# Designing a minibinder for a NifU-like protein

How can a small protein grip a surface where greasy side chains lie among charged groups and exposed backbone? Covering the nonpolar parts is favorable, but any polar group stripped of water along the way needs a new partner. That is the problem posed by this site on a NifU-related nitrogen fixation protein from Ardenticatena maritima.

Target sequence: MPMNRQEQLECILDHFERPRFRERLHEAPIVMQGHNPSCGDRVSVFVVLDDANQRLARMTWEGEGCTISQAAASLLAELVQGKRVDEVLAMDSRDFAAWFGEDVVSARLRCVMLPLYTLRLALRTSLNKETEADETDWAQFRQER

Starting 77-residue binder: GEEDEKEIREKLKKIMKENGIVYEVSPNYKLKQLKTFMKDFLPYYKFFTEDDEEKYEKVKKQFDELIKEIEEIEEKQ

Modelled complex:
Amino acid sequence: MPMNRQEQLECILDHFERPRFRERLHEAPIVMQGHNPSCGDRVSVFVVLDDANQRLARMTWEGEGCTISQAAASLLAELVQGKRVDEVLAMDSRDFAAWFGEDVVSARLRCVMLPLYTLRLALRTSLNKETEADETDWAQFRQER
Amino acid sequence: GEEDEKEIREKLKKIMKENGIVYEVSPNYKLKQLKTFMKDFLPYYKFFTEDDEEKYEKVKKQFDELIKEIEEIEEKQ
Repeated sequence: MPMNRQEQLECILDHFERPRFRERLHEAPIVMQGHNPSCGDRVSVFVVLDDANQRLARMTWEGEGCTISQAAASLLAELVQGKRVDEVLAMDSRDFAAWFGEDVVSARLRCVMLPLYTLRLALRTSLNKETEADETDWAQFRQER
Repeated sequence: GEEDEKEIREKLKKIMKENGIVYEVSPNYKLKQLKTFMKDFLPYYKFFTEDDEEKYEKVKKQFDELIKEIEEIEEKQ
């Protein structure tokens, strides 16, 4: 059952007030800082992969920004622990954004997406996996319809 | 080679610094990873700067030139 609007807002507030995996990993082999130049939000993601470089053994984050970007980083970190790299790269951005609901997504799309896109950039760059699909994901969010 | 990689990394760092892009390029990135970073960063940057097309096009031009340098180096190997 998809969350209703009240459940979405409670999820956002919970992740903002009780952030999961908010921690700087000083020796993480994969690090990326993302920046939203429109509002100044920043997020750093820290990733440790398993020995085979196939799964995220640990993903943490640190950053400053609005309630939405921090909640998004917290939610993302919770969702991706132990996931395959390929699963994270193939995650439908709309499914991630749906946790926040239409009102938040329409008003704060860049805040919602900052952590996920930063994580994907970190993974692709570090593992040398070229993108084929991410540009179309971003076009799907644009309001040309 | 390793000297080519260092030169490309320094050019990339300079481009990003001049454009206010806060990112630390890993000293371990090889030429292929630097190229991958720039190619994947551009759509990300476009998404985050879509209200400022001039800012995006400036970085795109600089990255495209640097990617071409990498591809020329790769052709010699």

All complexes here are computer models, and every binding outcome is a prediction drawn from them, not a measurement.

At the start, the binder's second helix sets F37, Y44, F47 and F48 against a largely helical face of the target, which includes R110, L114, Y117, L121 and T125. Binder Y23, in a loop, touches M32 on a target strand. Each mutant is built on and compared with the current lead, the best design so far.

## 1. K32E and F48R

The predicted effect of K32E with F48R on binding is severely detrimental. In the starting helix, K32 touches target N128, while F48 nestles among target N36, P37, R110, L114 and Y117. The mutant cannot be placed reliably on the target, so its contacts are unknown. A positive charge beside R110 and the nonpolar L114 is a plausible culprit, but the charge reversal at 32 may also contribute. The starting design remains the current lead.

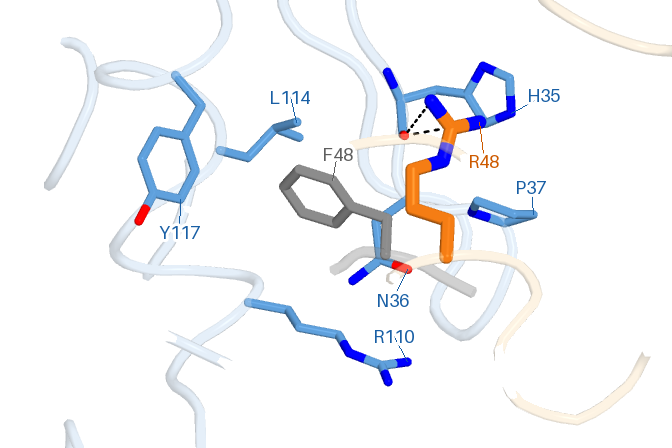
F48R is shown near target R110, L114 and Y117, with the old side chain gray, the new one orange and target residues blue. Here and below, any dashes link polar atoms that lie close in one sampled model; the text follows the consensus of the predictions, so the two can differ.

## 2. Y23M and E24T

By prediction, the Y23M and E24T mutant may well bind far more tightly than the current lead. Both edits lie in the binder loop. M23 keeps the tyrosine's contact with target M32 and adds target Q33, while neither residue at 24 touches the target consistently. Flexible methionine may fit the strand well, or threonine may favor a useful extended backbone, but this pair cannot separate those ideas. Both edits are carried forward.

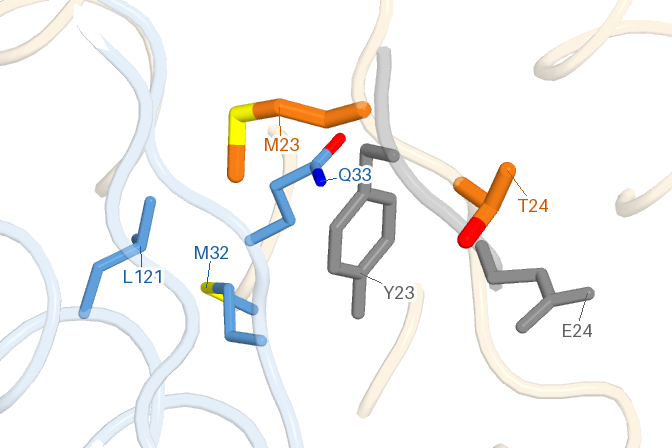
Y23M and E24T are shown with target M32, Q33 and L121.

## 3. G20N and M23Y

For G20N with M23Y, the computed change in binding is a decrease. The restored tyrosine reaches beyond target M32 and Q33 to G34, H35 and L121, while position 20 has no lasting contact before or after. Elsewhere, binder P43 loses target W138 and binder Y44 loses target T118. Glycine permits backbone angles that other residues find costly, so N20 might distort the loop, though the blame cannot be assigned. Neither edit is kept.

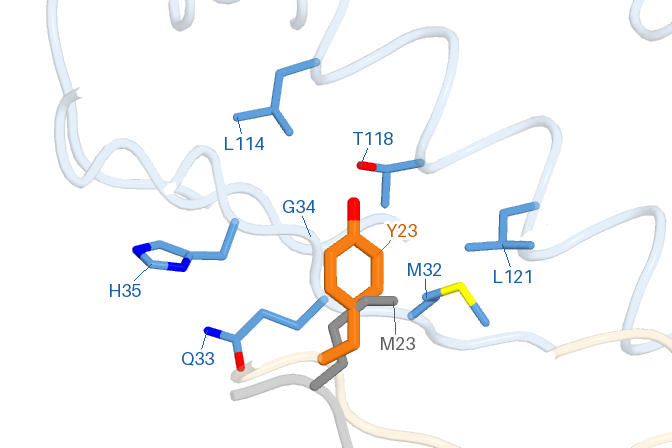
M23Y is shown beside target M32, Q33, G34, H35 and L121.

## 4. V22I and F47A

The V22I and F47A mutant shows greatly reduced binding in the model. On the binder helix, F47 spreads over target L109, R110, M113, Y117 and W138. Alanine retains only the W138 contact and the backbone hydrogen bond to R110. In the loop, I22 gives up valine's contact with target H35 and merely grazes Q33 and R42. Uncovering the hydrophobic patch beneath F47 seems the likelier cause, although it is not tested alone. The current lead stands.

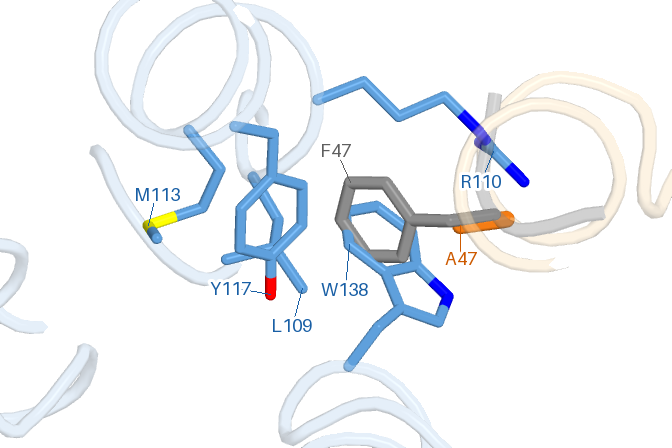
F47A is shown against target L109, R110, M113, Y117 and W138.

## 5. T36I

T36I probably makes little difference to predicted binding. Threonine and isoleucine at this helix position both rest against target N128 and E130. Each branches at its first side-chain carbon, so the shape may matter more here than the hydroxyl. T36 stays.

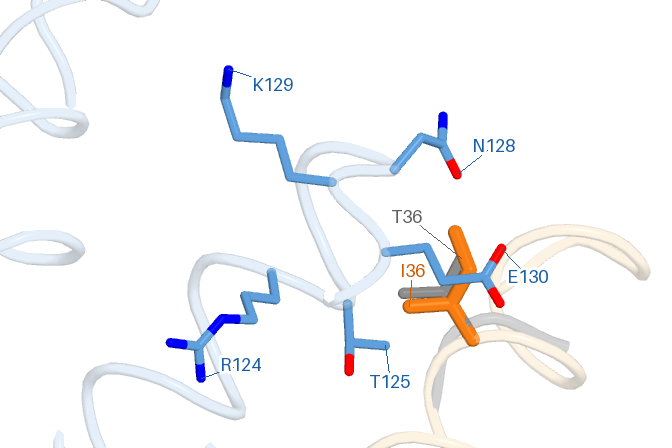
T36I is shown near target N128 and E130.

## 6. V22F and D40V

The computed effect of V22F with D40V on binding is favorable. On the binder helix, D40 touches target R124, E130 and T131, and hydrogen-bonds to the T131 backbone. Valine gives up T131 but reaches target L121, as does the neighboring binder F41. In the loop, F22 only brushes target H35, which V22 contacts more fully.

Removing a negative charge near E130 and adding nonpolar cover for L121 could explain the gain, though F22 may share the credit. This mutant becomes the current lead.

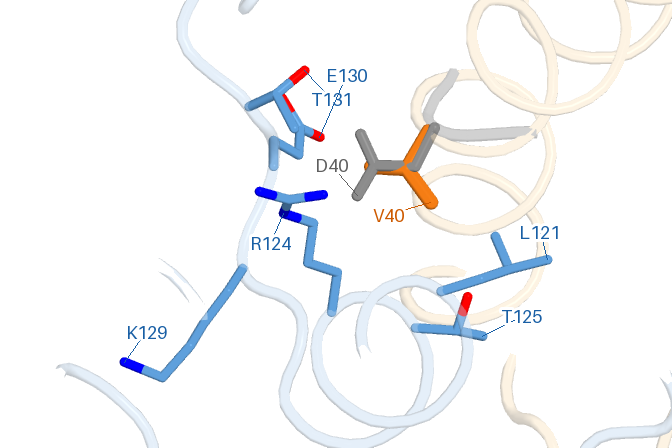
D40V is shown among target L121, R124, E130 and T131.

## 7. F22I and F48R

With F22I and F48R, the binder is expected to hold the target far less tightly than the current lead. I22 makes fuller contact with target H35. R48 hydrogen-bonds to the H35 backbone and touches P37, but abandons phenylalanine's contacts with target N36, R110, L114 and Y117. Binder Y44 also loses target T118 and L121. Both mutants containing R48 fare very badly, with different companion edits, which suggests that arginine cannot replace the ring. The edits are dropped.

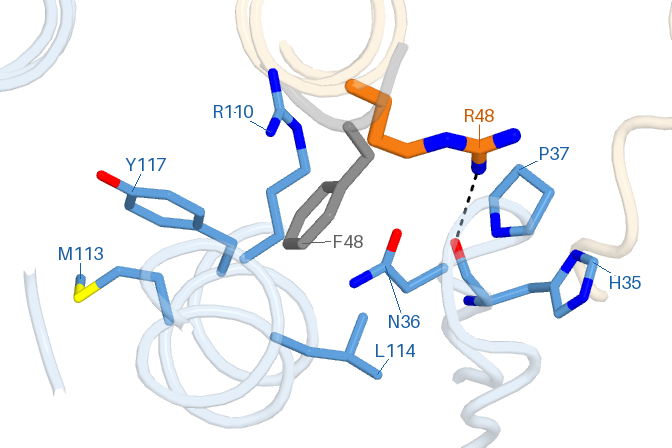
F48R is shown with target H35, P37, R110, L114 and Y117.

## 8. K39M and D51N

For K39M with D51N, the model gives essentially no change in binding. M39, on the helix, still lies against target E130 but cannot form lysine's salt bridge. Position 51, in the following loop, is only marginally in contact with target R110 as either residue. Unless the edits offset each other, neither charge seems to contribute much, as is common for charges exposed to water. The current lead is unchanged.

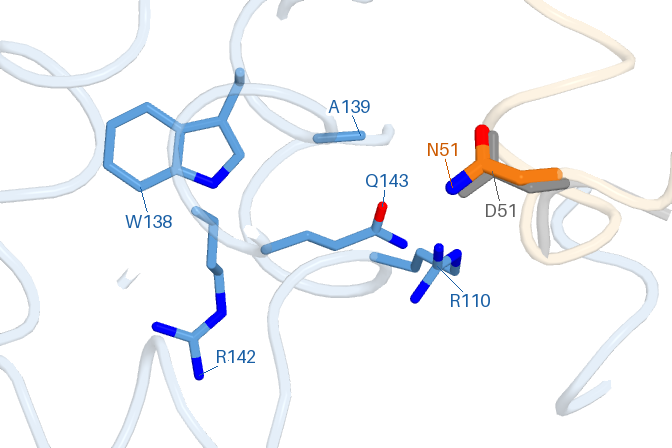
D51N is shown near target R110 and W138.

## 9. Y29W and F48I

The Y29W and F48I mutant shows reduced binding in the prediction. In the loop, W29 keeps the contact with target T125 and adds M32. I48 touches only target P37, leaving N36, R110, L114 and Y117, and binder Y44 loses its hydrogen bond to target T118. Isoleucine is hydrophobic but shorter than phenylalanine, so it may lack the reach needed here. The tryptophan's own effect is unresolved, and neither edit is retained.

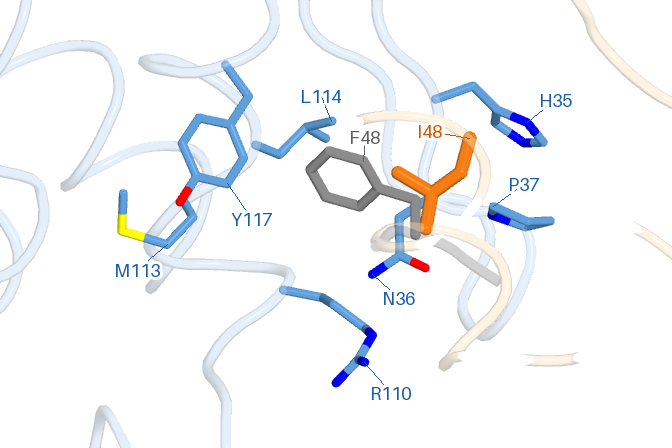
F48I is shown with target P37, R110, L114 and Y117.

## 10. M23Y

M23Y probably improves binding, according to the model. Where methionine touches target M32 and Q33, tyrosine also covers G34, H35 and L121 and hydrogen-bonds to the H35 backbone. Next door, the backbone of binder F22 gains its own hydrogen bond to H35, and binder T24 meets target M32. Binder Y44 loses target T118.

A ring with a polar tip seems well suited to a spot offering both nonpolar surface and exposed backbone. The contrast with mutant 3 could reflect G20N there, or the F22 and V40 now present. Y23 is carried forward.

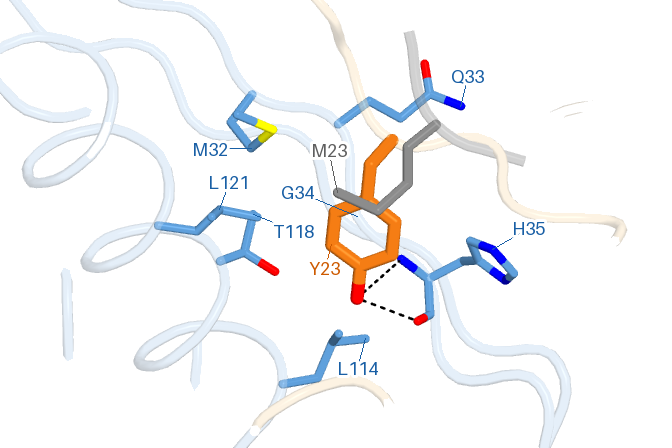
M23Y is shown against target M32, Q33, G34, H35 and L121.

## 11. F37Y

The modelled effect of F37Y on binding is strongly detrimental. Both rings at this helix position contact target M32, L121 and T125, so those contacts alone do not explain the drop. The added hydroxyl gains no hydrogen bond to the target and may be crowded or buried without a partner. The binder loop also shifts, losing the backbone hydrogen bonds from F22 to target H35 and from T24 to target Q33. F37 stays.

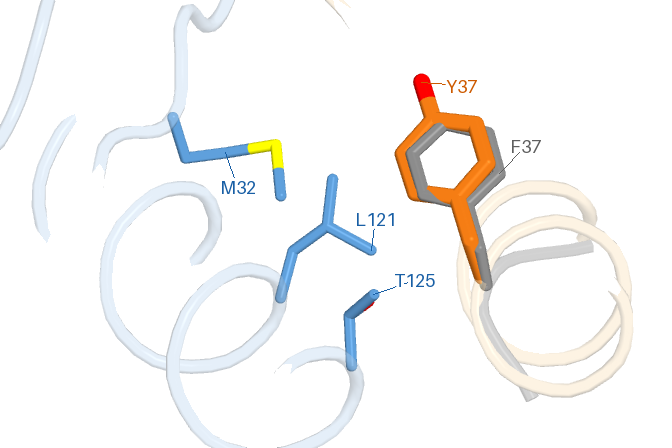
F37Y is shown beside target M32, L121 and T125.

## 12. K39P

Taken alone, K39P may well weaken modelled binding relative to the current lead. Lysine forms a salt bridge with target E130, whereas proline makes no consistent target contact. Methionine also lacks that bridge and appears tolerated in mutant 8, so the backbone is the better suspect: proline has no amide hydrogen and tends to bend helices. Binder Q33 also loses its hydrogen bond to the target S126 backbone. K39 is retained.

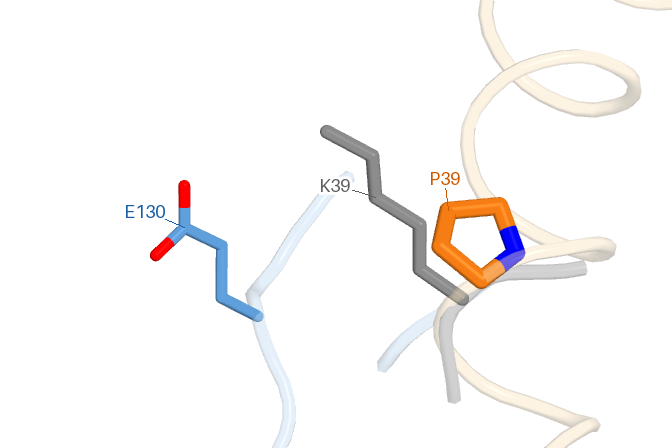
K39P is shown near target E130.

## 13. T24F and Y44K

For T24F with Y44K, predicted binding decreases. In the current lead, T24 pairs its backbone with target Q33 and adds a side-chain hydrogen bond to that residue's backbone. F24 preserves the pairing and touches target V31, but loses the side-chain bond and the M32 contact.

On the helix, Y44 covers target Y117, L121, E135 and T136 and hydrogen-bonds to E135. Lysine keeps only Y117 and forms a salt bridge with target D134. Either loss could outweigh the new contacts. Both edits are set aside.

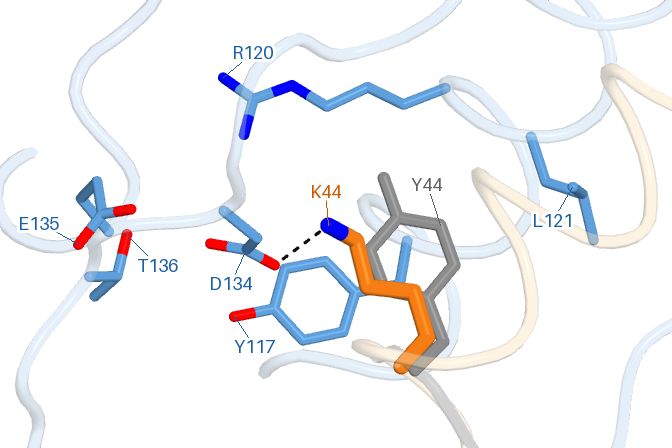
Y44K is shown among target Y117, L121, D134, E135 and T136.

## 14. F22L and F48L

The F22L and F48L mutant shows weaker computed binding. L22 still touches target H35, but the backbone hydrogen bond disappears. L48 keeps only target P37, losing N36, R110, L114, Y117 and a backbone hydrogen bond to S38. This echoes I48 and suggests that hydrophobicity without a broad ring is insufficient, though the loop edit may contribute too. The current lead holds.

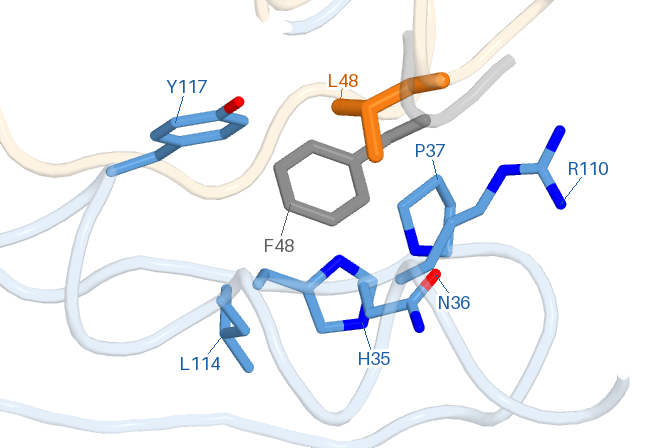
F48L is shown with target N36, P37, R110, L114 and Y117.

## 15. V40I

V40I probably impairs binding, the prediction says. Isoleucine touches the same target residues as valine, L121 and R124, so the local contacts give no explanation. Farther away, binder F22 loses its backbone hydrogen bond to target H35, and binder E50 its salt bridge with target R110. The extra carbon may nudge the helix out of position. V40 stays.

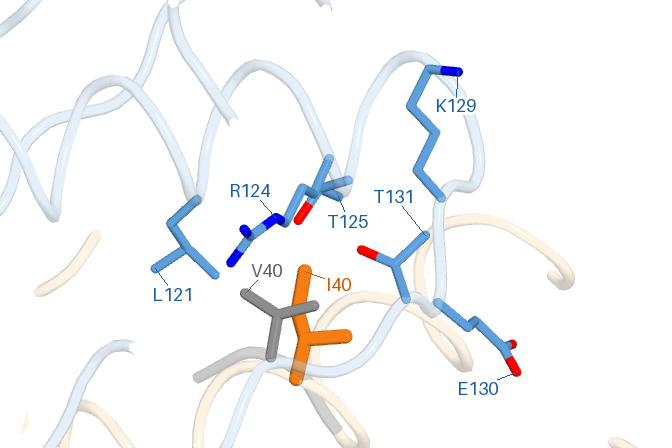
V40I is shown next to target L121 and R124.

## 16. P43L and F48Y

The predicted effect of P43L with F48Y on binding is roughly neutral. L43, on the helix, rests against target D134 and E135, where proline makes only glancing contact with this target loop. Y48 preserves contact with target N36, P37, R110 and L114, loses Y117, and switches its backbone hydrogen bond from S38 to R110. An aromatic ring thus retains most of what the other replacements give up, although L43 could mask a small cost. Neither edit is adopted.

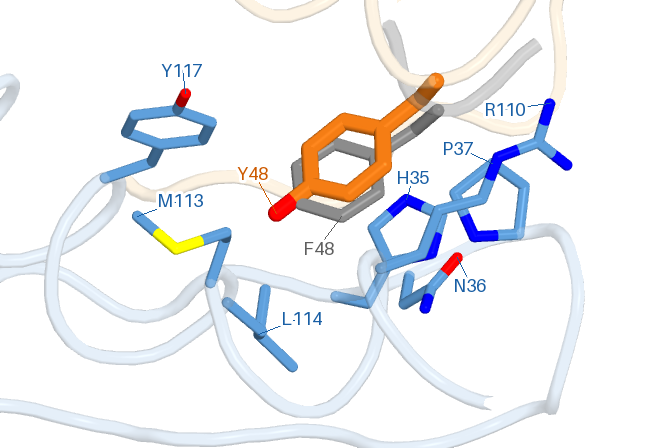
F48Y is shown among target N36, P37, R110, L114 and Y117.

## 17. F22Y

Taken alone, F22Y is expected to bind about as tightly as the current lead. Tyrosine keeps the loop's contact and backbone hydrogen bond with target H35, and adds a backbone hydrogen bond to target Q33. Its hydroxyl forms no bond to the target and may simply face water. F22 stays.

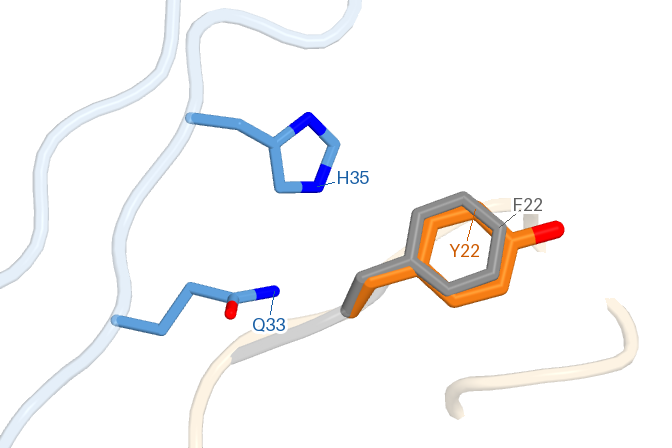
F22Y is shown beside target Q33 and H35.

## What this target wants from a binder

The best design is mutant 10, with this sequence: GEEDEKEIREKLKKIMKENGIFYTVSPNYKLKQLKTFMKVFLPYYKFFTEDDEEKYEKVKKQFDELIKEIEEIEEKQ

It differs from the start by V22F, E24T and D40V, position 23 having returned to tyrosine. Its modelled interface is confident, and it is predicted to bind far better than the start.

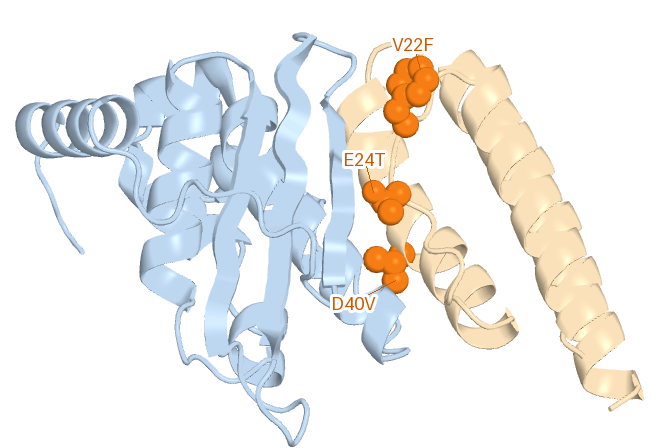
The final complex is shown with the target pale blue, the binder pale orange and the side chains that differ from the start as orange spheres.

Along the binder helix, the predictions favor aromatic cover for the target's nonpolar face: F37 over M32, L121 and T125, Y44 over Y117 and L121, F47 over L109, M113 and W138, and phenylalanine or perhaps tyrosine at 48 between P37 and L114. At 40 they favor a compact valine beside target L121. The evidence for 44, 47 and 48 comes from paired edits and is correspondingly less certain.

In the binder loop, they favor backbone hydrogen bonding to the target strand at Q33 and H35, with phenylalanine or tyrosine at 22, tyrosine at 23 and probably threonine at 24. Binder positions 36, 43 and 51 appear more forgiving.

The predictions argue against a hydroxyl on the ring at 37, proline at 39 and isoleucine at 40. More tentatively, they disfavor replacing G20, shrinking F47, putting lysine at 44, or putting arginine or an aliphatic side chain at 48.